A histidine on one of the target's strands, able both to hydrogen-bond and to offer a flat ring for packing, is the most distinctive residue of this site. Around it lie aromatic and aliphatic side chains, bordered by charged ones. The target is a serine dehydratase beta chain domain-containing protein from a Candidatus Diapherotrites archaeon, possibly just one domain of it, and the binder is a 94-residue minibinder. All structures and binding effects described here come from computation, and none has been measured.

Target sequence: MEPSKISVFDIIGPVMVGPSSSHTAGAVRIGNEFSKVLCGRLERVEITLFNSFADTGTGHGTRTAIVAGILGLSTEDEKIRGAIDFAAQAGVHIAFHNAYDPDRHPNSALIYAQTTLGTFCGFGESVGGGMINFRQIRTEAELIETFA

Starting binder: DEYVVTFDGKTIDFSGLTAEDMKELLKDFVSQVKEAAKEGKDKETLRSAMSRWKPIFMIFFFRYMEKGDDNEDTKELLADFNKIFEEFEEVLNN

Backbone model:
């Protein structure tokens, strides 16, 4: 079996979005980009909110928006408000953490997920105007490659 | 140089830590979890400790990856990190 090659910089560049995007829209889009790299059925998600996202996350808006994005909801979906409840009903365990890290963008989040097929990690920044930067951080690429 | 983070209300000082230091701390954490499991510590307590410490390690590794100019050092750290995380999963599944 070949040793796996790990790419920690599988970067999906800024996602171009409509001109009327809001703070919450960026958070949903971070979740949407993370959901695109998941494989398997989601079992557990741990979300670390940095700086300004941590402050707004305690008001539930940013936390709910990221979870909605992970579940595949669009930025204009009325169901965003219920996203955490939907995840719980689907058996998904969710944990949130707040971090204050001066080296991080004010609106950034680190997402770790466990699925039936492995673990996945991503980092997103909401950079204004509904635009985001997102990149996948592979923490179990060796395990994924053994399954291929 | 100086790298201090507040995580869930606690100050964590990563200043001066190398990737090798963090690898050794992670190995020590895994050893402590394994020992606690053998001594009958309940699995929910162990899972809670892992849930708290996993993102702390990820914050450091993410910063290290951002600041690293050498992709080989980054790949080596992630390979070691993956192996150690496998040990975490093994402990919880026994």
């Amino acid at each position: 079996m070949e040793p796996s090659k790990i790419s920690v910089f599988d970067i999906i560049g800024p996602v171009m979005v409509g001109p009327s995007s809001s703070h919450t829209a960026g958070a949903v889009r971070i979740g949407n980009e993370f959901s695109k790299v998941l494989c398997g059925r989601l079992e557990r998600v741990e979300i670390t909110l940095f700086n300004s996202f941590a402050d707004t996350g305690t008001g539930h808006g940013t936390r709910t928006a990221i979870v909605a994005g992970i579940l595949g909801l669009s930025t204009e979906d009325e169901k965003i408000r219920g996203a955490i409840d939907f995840a719980a009903q689907a058996g998904v365990h969710i944990a949130f953490h707040n971090a204050y890290d001066p080296d991080r963008h004010p609106n950034s989040a680190l997402i770790y997920a466990q699925t039936t097929l492995g673990t996945f990690c991503g980092f997103g920044e909401s950079v204004g105007g509904g635009m985001i930067n997102f990149r996948q951080i592979r923490t179990e690429a060796e395990l994924i490659e053994t399954f291929a | 140089d100086e790298y201090v983070v507040t995580f869930d209300g606690k100050t964590i000082d990563f200043s001066g830590l190398t990737a090798e230091d963090m690898k050794e701390l992670l190995k020590d954490f895994v050893s402590q979890v394994k020992e606690a499991a053998k001594e009958g510590k309940d699995k929910e307590t162990l899972r809670s400790a892992m849930s708290r410490w996993k993102p702390i390690f990820m914050i450091f590794f993410f910063r290290y990856m951002e600041k690293g100019d050498d992709n080989e050092d980054t790949k080596e750290l992630l390979a070691d990190f993956n192996k150690i995380f496998e040990e975490f999963e093994e402990v919880l599944n026994n």

The histidine is the target's His97. At the start, the binder's first strand and the loop after it run alongside target residues His97 to Asp101, helix 2 lies across the neighbouring strands, and helix 3 touches the target's Thr139. Each trial alters the baseline, meaning the best design so far, and is compared with it.

## Trial 1: Met22

Changing the binder's Met22 to Ala, in helix 1, decreases predicted affinity. Met22 has no lasting contact with the target, yet the variant cannot be placed with confidence. Interface contacts do not explain this, though the methionine may support the binder's own fold. The baseline stays.

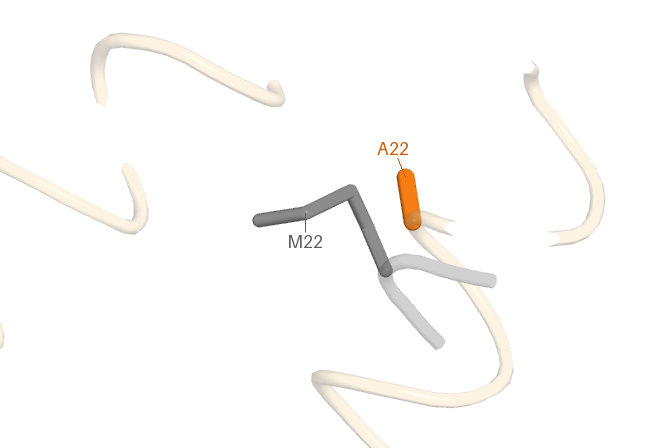
Met22 to Ala, overlaid on the earlier pose with no target residue near enough to draw; close-ups show old side chains in gray, new ones in orange and target residues in blue. These views use one predicted model apiece and draw its polar contacts as dashes; the text counts only contacts that most of the models share.

## Trial 2: Phe62

With Phe62 to Met in helix 2, the design is expected to be a much stronger binder. The phenylalanine packs against the target's Arg104, Phe123, Arg135 and Ile137. Methionine keeps Phe123 and Ile137, leaves the arginines and reaches Leu110, so a flexible, unbranched chain may fit this hydrophobic patch better than a rigid ring.

The pose shifts as well: the binder's Met58 gains contact with Leu110 and its Tyr3 with the target's Asp103, while its Pro55 draws away from His97. Met62 joins the baseline.

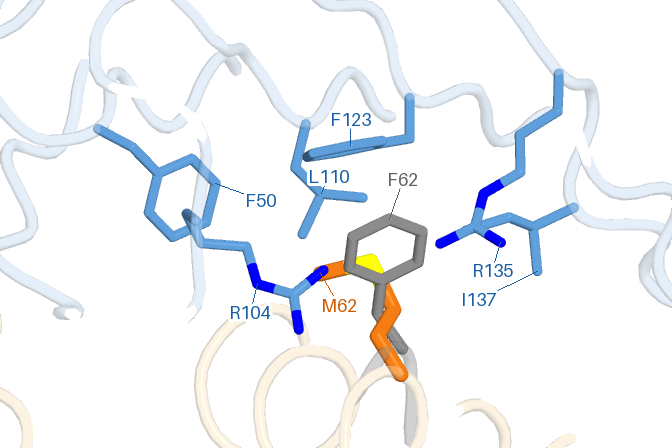
Phe62 to Met, with target residues Phe50, Arg104, Leu110, Phe123, Arg135 and Ile137.

## Trial 3: Arg63

Arg63 to Tyr, in helix 2, is predicted to be very harmful. The arginine forms a salt bridge with Asp103 in a target loop, and the variant has no reliable pose. Tyrosine cannot supply the positive charge, which probably accounts for the loss. Arg63 is retained.

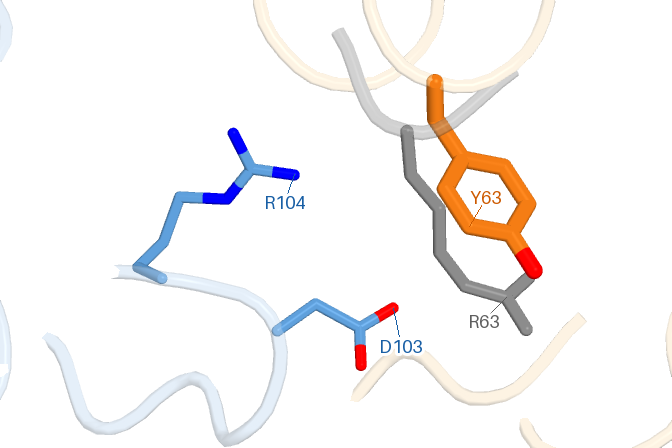
Arg63 to Tyr, overlaid on the earlier pose beside the target's Asp103 and Arg104.

## Trial 4: Ser51 and Asn82

Ser51 to Ala in helix 2, together with Asn82 to His in helix 3, underperforms badly in silico. In the baseline, Ser51 hydrogen-bonds to the target's His97, while Asn82 rests against Thr139 and bonds to its backbone. The variant's placement is uncertain. Removing the serine hydroxyl is a plausible cause, but this trial cannot separate the substitutions, and neither is kept.

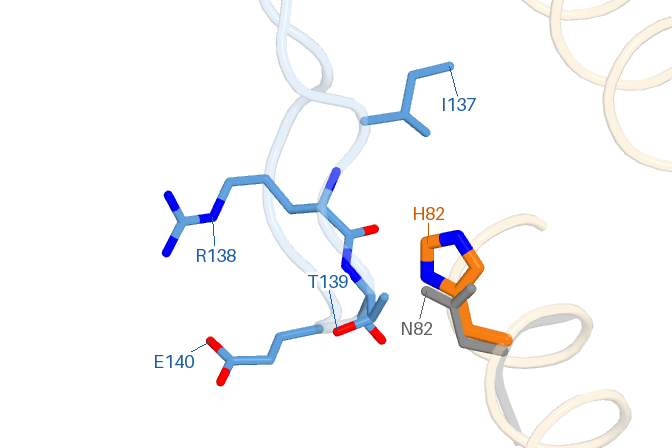
Asn82 to His, overlaid on the earlier pose near target residues Ile137 to Glu140.

## Trial 5: Pro55

Predicted affinity increases when Pro55, in helix 2, becomes His. Proline only grazes the target's Thr48, His97, Leu110 and Tyr112. In a shifted pose, histidine packs against all of these as well as Glu46 and Ile47, and hydrogen-bonds to Thr48.

A larger, polar ring appears to fill space that proline leaves open on a partly polar surface. Removing a proline may also steady the helix. His55 is carried forward.

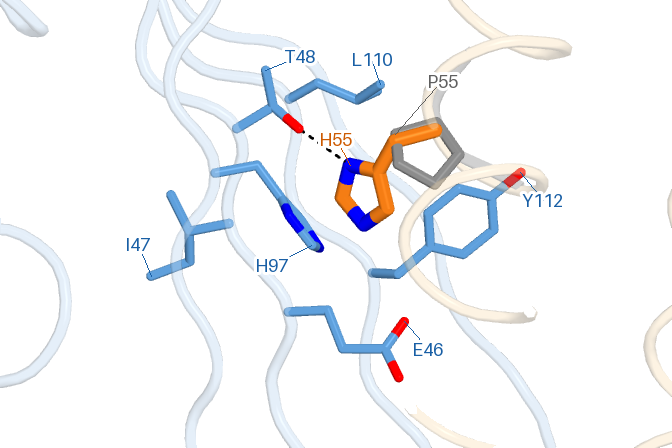
Pro55 to His, with the target's Glu46, Ile47, Thr48, His97, Leu110 and Tyr112.

## Trial 6: Lys54 and Asn82

Combining Lys54 to Ile in helix 2 with Asn82 to Tyr lowers predicted affinity sharply. Lys54 forms a salt bridge with the target's Glu46 and lies against Tyr112, and isoleucine keeps only the Tyr112 contact. Tyr82 trades the target's Thr139 for packing on Arg138 and a hydrogen bond to the Ile137 backbone.

The pose moves, costing the binder's Ser51 its bond to His97 and His55 its packing on Thr48 and Leu110. Either substitution could be responsible, and both are dropped.

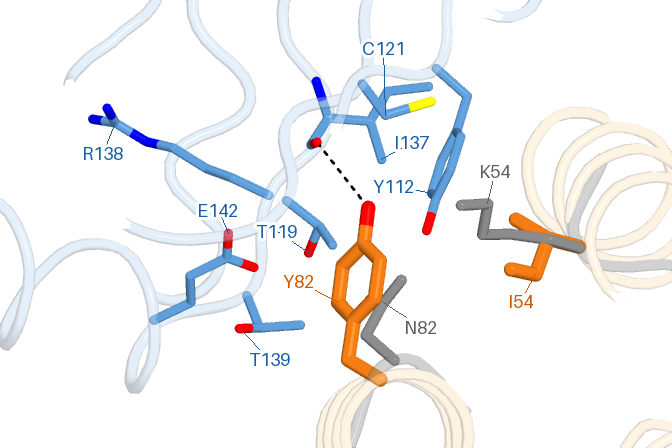
Asn82 to Tyr and Lys54 to Ile, with the old binder overlaid on the new pose and target residues including Tyr112, Ile137, Arg138 and Thr139.

## Trial 7: Glu86

Glu86 to Tyr, in helix 3, is predicted to be harmless, with no clear benefit. Neither side chain makes a persistent contact with the target, so the added ring seems to find nothing to pack against. The baseline keeps Glu86.

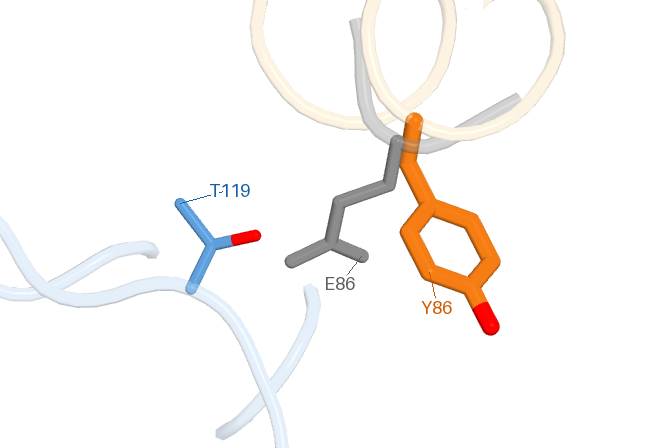
Glu86 to Tyr, near the target's Thr119.

## Trial 8: Thr6 and Lys54

A design carrying Thr6 to Val in the first strand and Lys54 to His is expected to be a far weaker binder. Valine preserves both the backbone hydrogen bond and the packing with the target's Tyr100. His54 touches Tyr112 and Cys121 but loses the salt bridge to Glu46.

Elsewhere, the binder's Glu44 gains a salt bridge with the target's Arg44, while Ser51 loses its bond to His97 and Met58 leaves Tyr112. The contacts point toward position 54, without clearing Val6. Neither substitution is adopted.

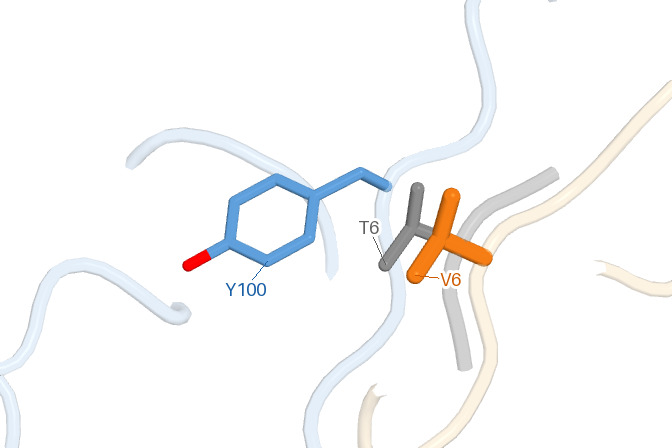
Thr6 to Val, beside the target's Tyr100.

## Trial 9: Asp8 and Ser51

Asp8 to Asn, in the loop after the first strand, paired with Ser51 to Thr, greatly underperforms in silico. Asp8 packs against and hydrogen-bonds to the target's His97, and also bonds to the Asn98 backbone. Ser51 bonds to Glu46 and His97.

Both substitutions look conservative, yet no dependable pose emerges. Asparagine removes a charge and turns an acceptor into a donor, while threonine adds a methyl group, and either might upset the geometry around His97. The baseline is unchanged.

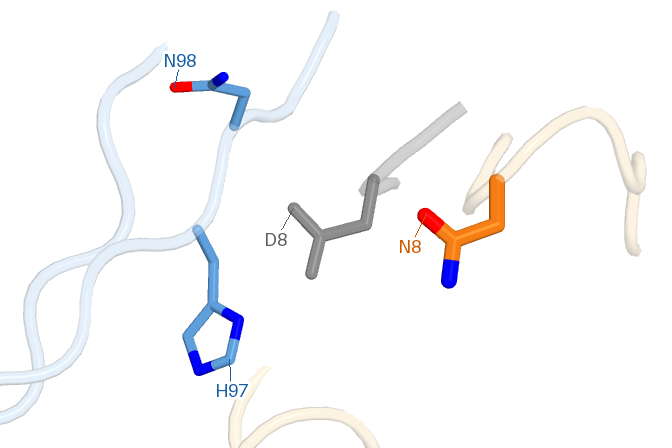
Asp8 to Asn, overlaid on the earlier pose with the target's His97 and Asn98.

## Trial 10: Glu72

Predicted affinity is essentially unchanged by Glu72 to Gln in helix 3. Neither residue engages the target steadily, which suggests that this charge matters little to the interface. Glu72 remains.

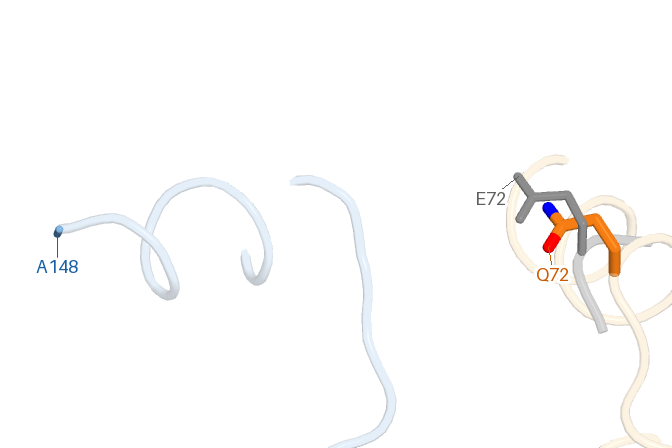
Glu72 to Gln, with the target's Ala148.

## Trial 11: Lys54

On its own, Lys54 to Met is predicted to do severe harm. Methionine has a long chain that could in principle lie against the target's Tyr112, but it has no charge to pair with Glu46, and the binder no longer settles into a trustworthy pose. Together with the isoleucine and histidine variants, this suggests that the salt bridge is what matters here. Lys54 stays.

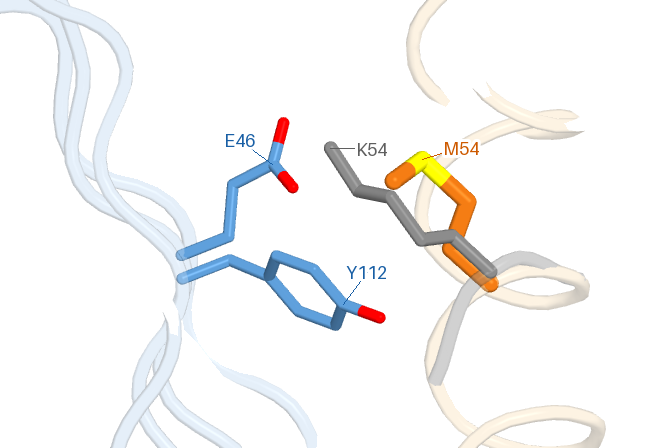
Lys54 to Met, overlaid on the earlier pose with the target's Glu46 and Tyr112.

## Trial 12: Asp8 and Ile59

Predicted affinity falls steeply with Asp8 to Ser plus Ile59 to Thr in helix 2. Serine is shorter than the aspartate that bonds to the target's His97 and Asn98, and it is uncharged. Threonine puts a hydroxyl where isoleucine packs against the target's Phe50. The variant's pose is unresolved, so the loss cannot be assigned to either, and both are discarded.

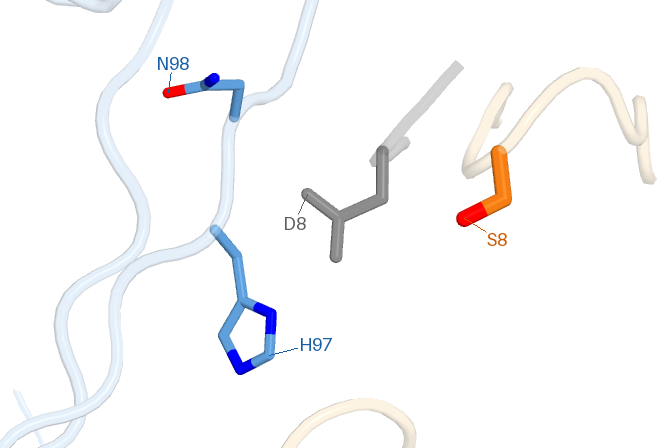
Asp8 to Ser, overlaid on the earlier pose with the target's His97 and Asn98.

## Trial 13: Arg52

Replacing Arg52 with Phe, in helix 2, gives what is expected to be a much weaker binder. The arginine packs against the target's His97, whereas phenylalanine holds no steady contact. Its binder neighbours suffer too: Ser51 loses its bond to His97, and His55 its packing on Ile47 and Thr48. The long, flexible arginine may help seat this stretch of helix in a way the ring cannot. It is retained.

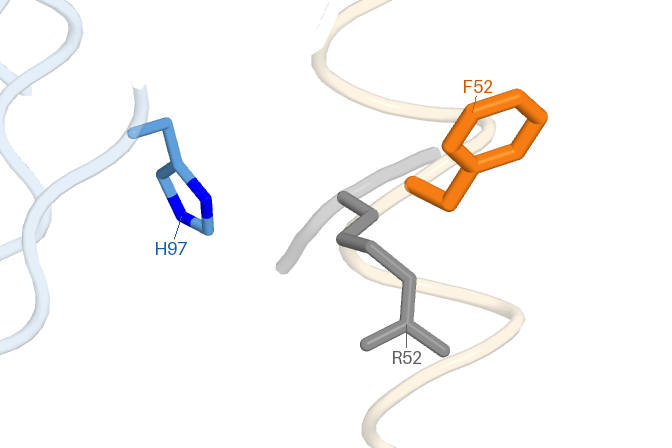
Arg52 to Phe, beside the target's His97.

## Trial 14: Lys54 and Ile59

Lys54 to Met combined with Ile59 to Leu underperforms by a wide margin in silico. The baseline residues contact the target's Glu46, Tyr112 and Phe50, but the variant cannot be positioned reliably. Met54 alone already has this effect, so the trial says little about whether leucine could serve against Phe50. Neither is carried forward.

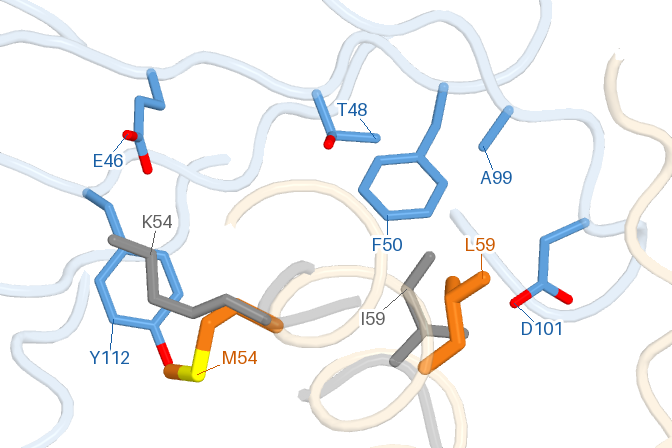
Ile59 to Leu and Lys54 to Met, overlaid on the earlier pose with target residues including Glu46, Phe50 and Tyr112.

## Trial 15: Arg47 and Met62

Arg47 to Gln with Met62 to Leu, both in helix 2, is predicted to be harmful. Glutamine still packs against the target's Arg44 and removes a close approach of positive charges, which would ordinarily be welcome. Leucine keeps Phe123 and Ile137 but, like the original phenylalanine, misses Leu110. That lost reach is the likelier cause, although neither substitution is tested alone. The baseline stands.

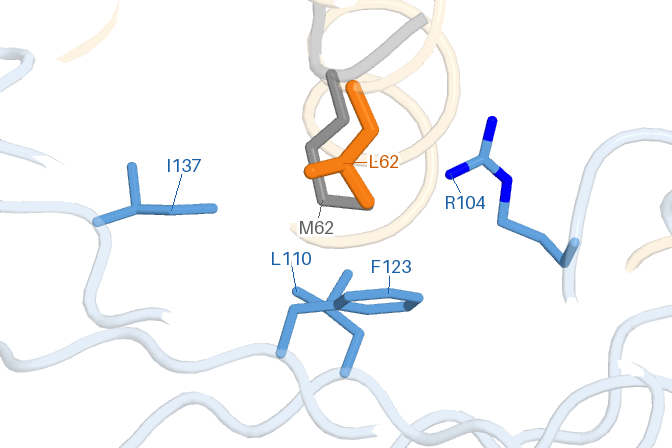
Met62 to Leu, with the old binder overlaid on the new pose and the target's Arg104, Leu110, Phe123 and Ile137.

## Trial 16: Asp8

Asp8 to Gln, made alone, brings a large decrease in predicted affinity. Where aspartate holds the target's His97 and Asn98, the longer, neutral glutamine yields no credible pose. Since the asparagine and serine variants also lack the carboxylate, a short acidic side chain seems to be what this spot needs. Asp8 is kept.

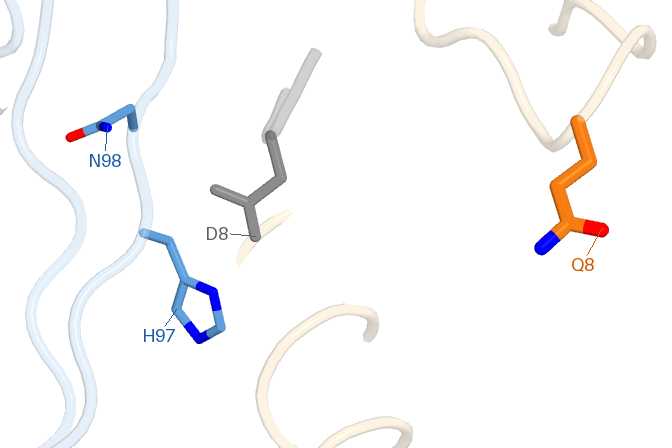
Asp8 to Gln, overlaid on the earlier pose with the target's His97 and Asn98.

## Trial 17: Glu44 and Asn82

The binder's Glu44 to Ala in helix 2, together with Asn82 to His, outperforms the baseline in silico. Position 44 has no stable target contact before or after. His82 keeps the packing on Thr139 and also reaches the target's Tyr112, packing against it and forming a hydrogen bond. The binder's Glu86 gains a hydrogen bond to Thr119, and His55 gains one to Glu46 while losing its packing on Thr48.

The contacts suggest His82 as the contributor, but Ala44 may share the credit. The result also makes Ser51 to Ala the likelier cause of the loss in trial 4, although the baseline differed then. Both substitutions are carried forward.

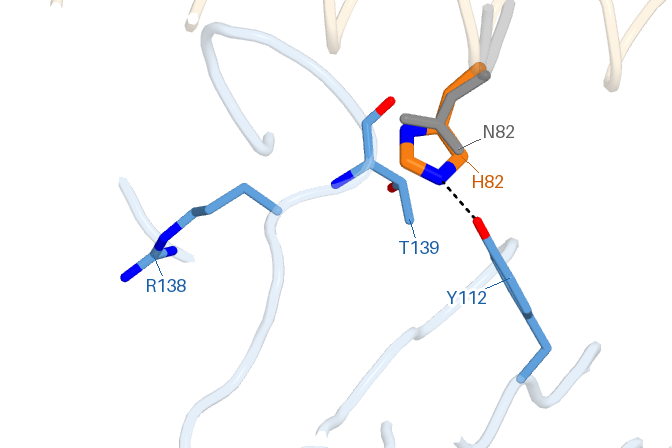
Asn82 to His, with the target's Tyr112, Arg138 and Thr139.

## The resulting design

The best design overall carries Glu44 to Ala, Pro55 to His, Phe62 to Met and Asn82 to His. It far outperforms the starting binder in silico, and its interface is modelled with confidence.

Final binder: DEYVVTFDGKTIDFSGLTAEDMKELLKDFVSQVKEAAKEGKDKATLRSAMSRWKHIFMIFFMRYMEKGDDNEDTKELLADFHKIFEEFEEVLNN

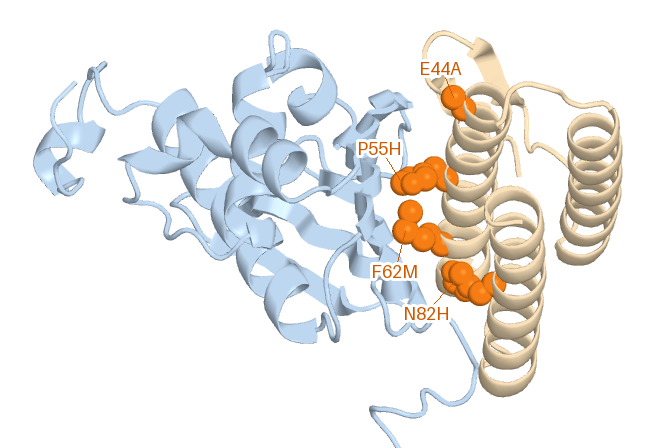
The final complex, with the target in pale blue, the binder in pale orange and side chains that differ from the start as orange spheres.

## What the target wants

The predictions favor a binder that surrounds the target's His97 with a short acid at binder position 8, a small hydroxyl at 51 and arginine at 52. The evidence is direct for Asp8 and Arg52, whereas Ser51 changes only alongside other substitutions. Next to these, the binder's first strand pairs through its backbone with the target's Tyr100.

Along helix 2, they favor histidine at 55, for the mixed surface around the target's Glu46 and Thr48, and methionine at 62, for the hydrophobic patch of Leu110, Phe123 and Ile137. The binder's Met58 shares that patch and Ile59 covers Phe50, though neither is tested alone. Positive charges belong at 54 and 63, opposite the target's Glu46 and Asp103, and the untested Glu66 pairs with the target's Arg104 and Arg135. On helix 3, histidine at 82 appears to suit Tyr112, at least in the company of Ala44.

The predictions argue against neutral replacements for the binder's Asp8, Lys54 or Arg63, against phenylalanine at 52 or 62, and against trimming Met22 to alanine, even though it lies away from the target. The substitutions tried at 72 and 86 are tolerated but bring no computed gain.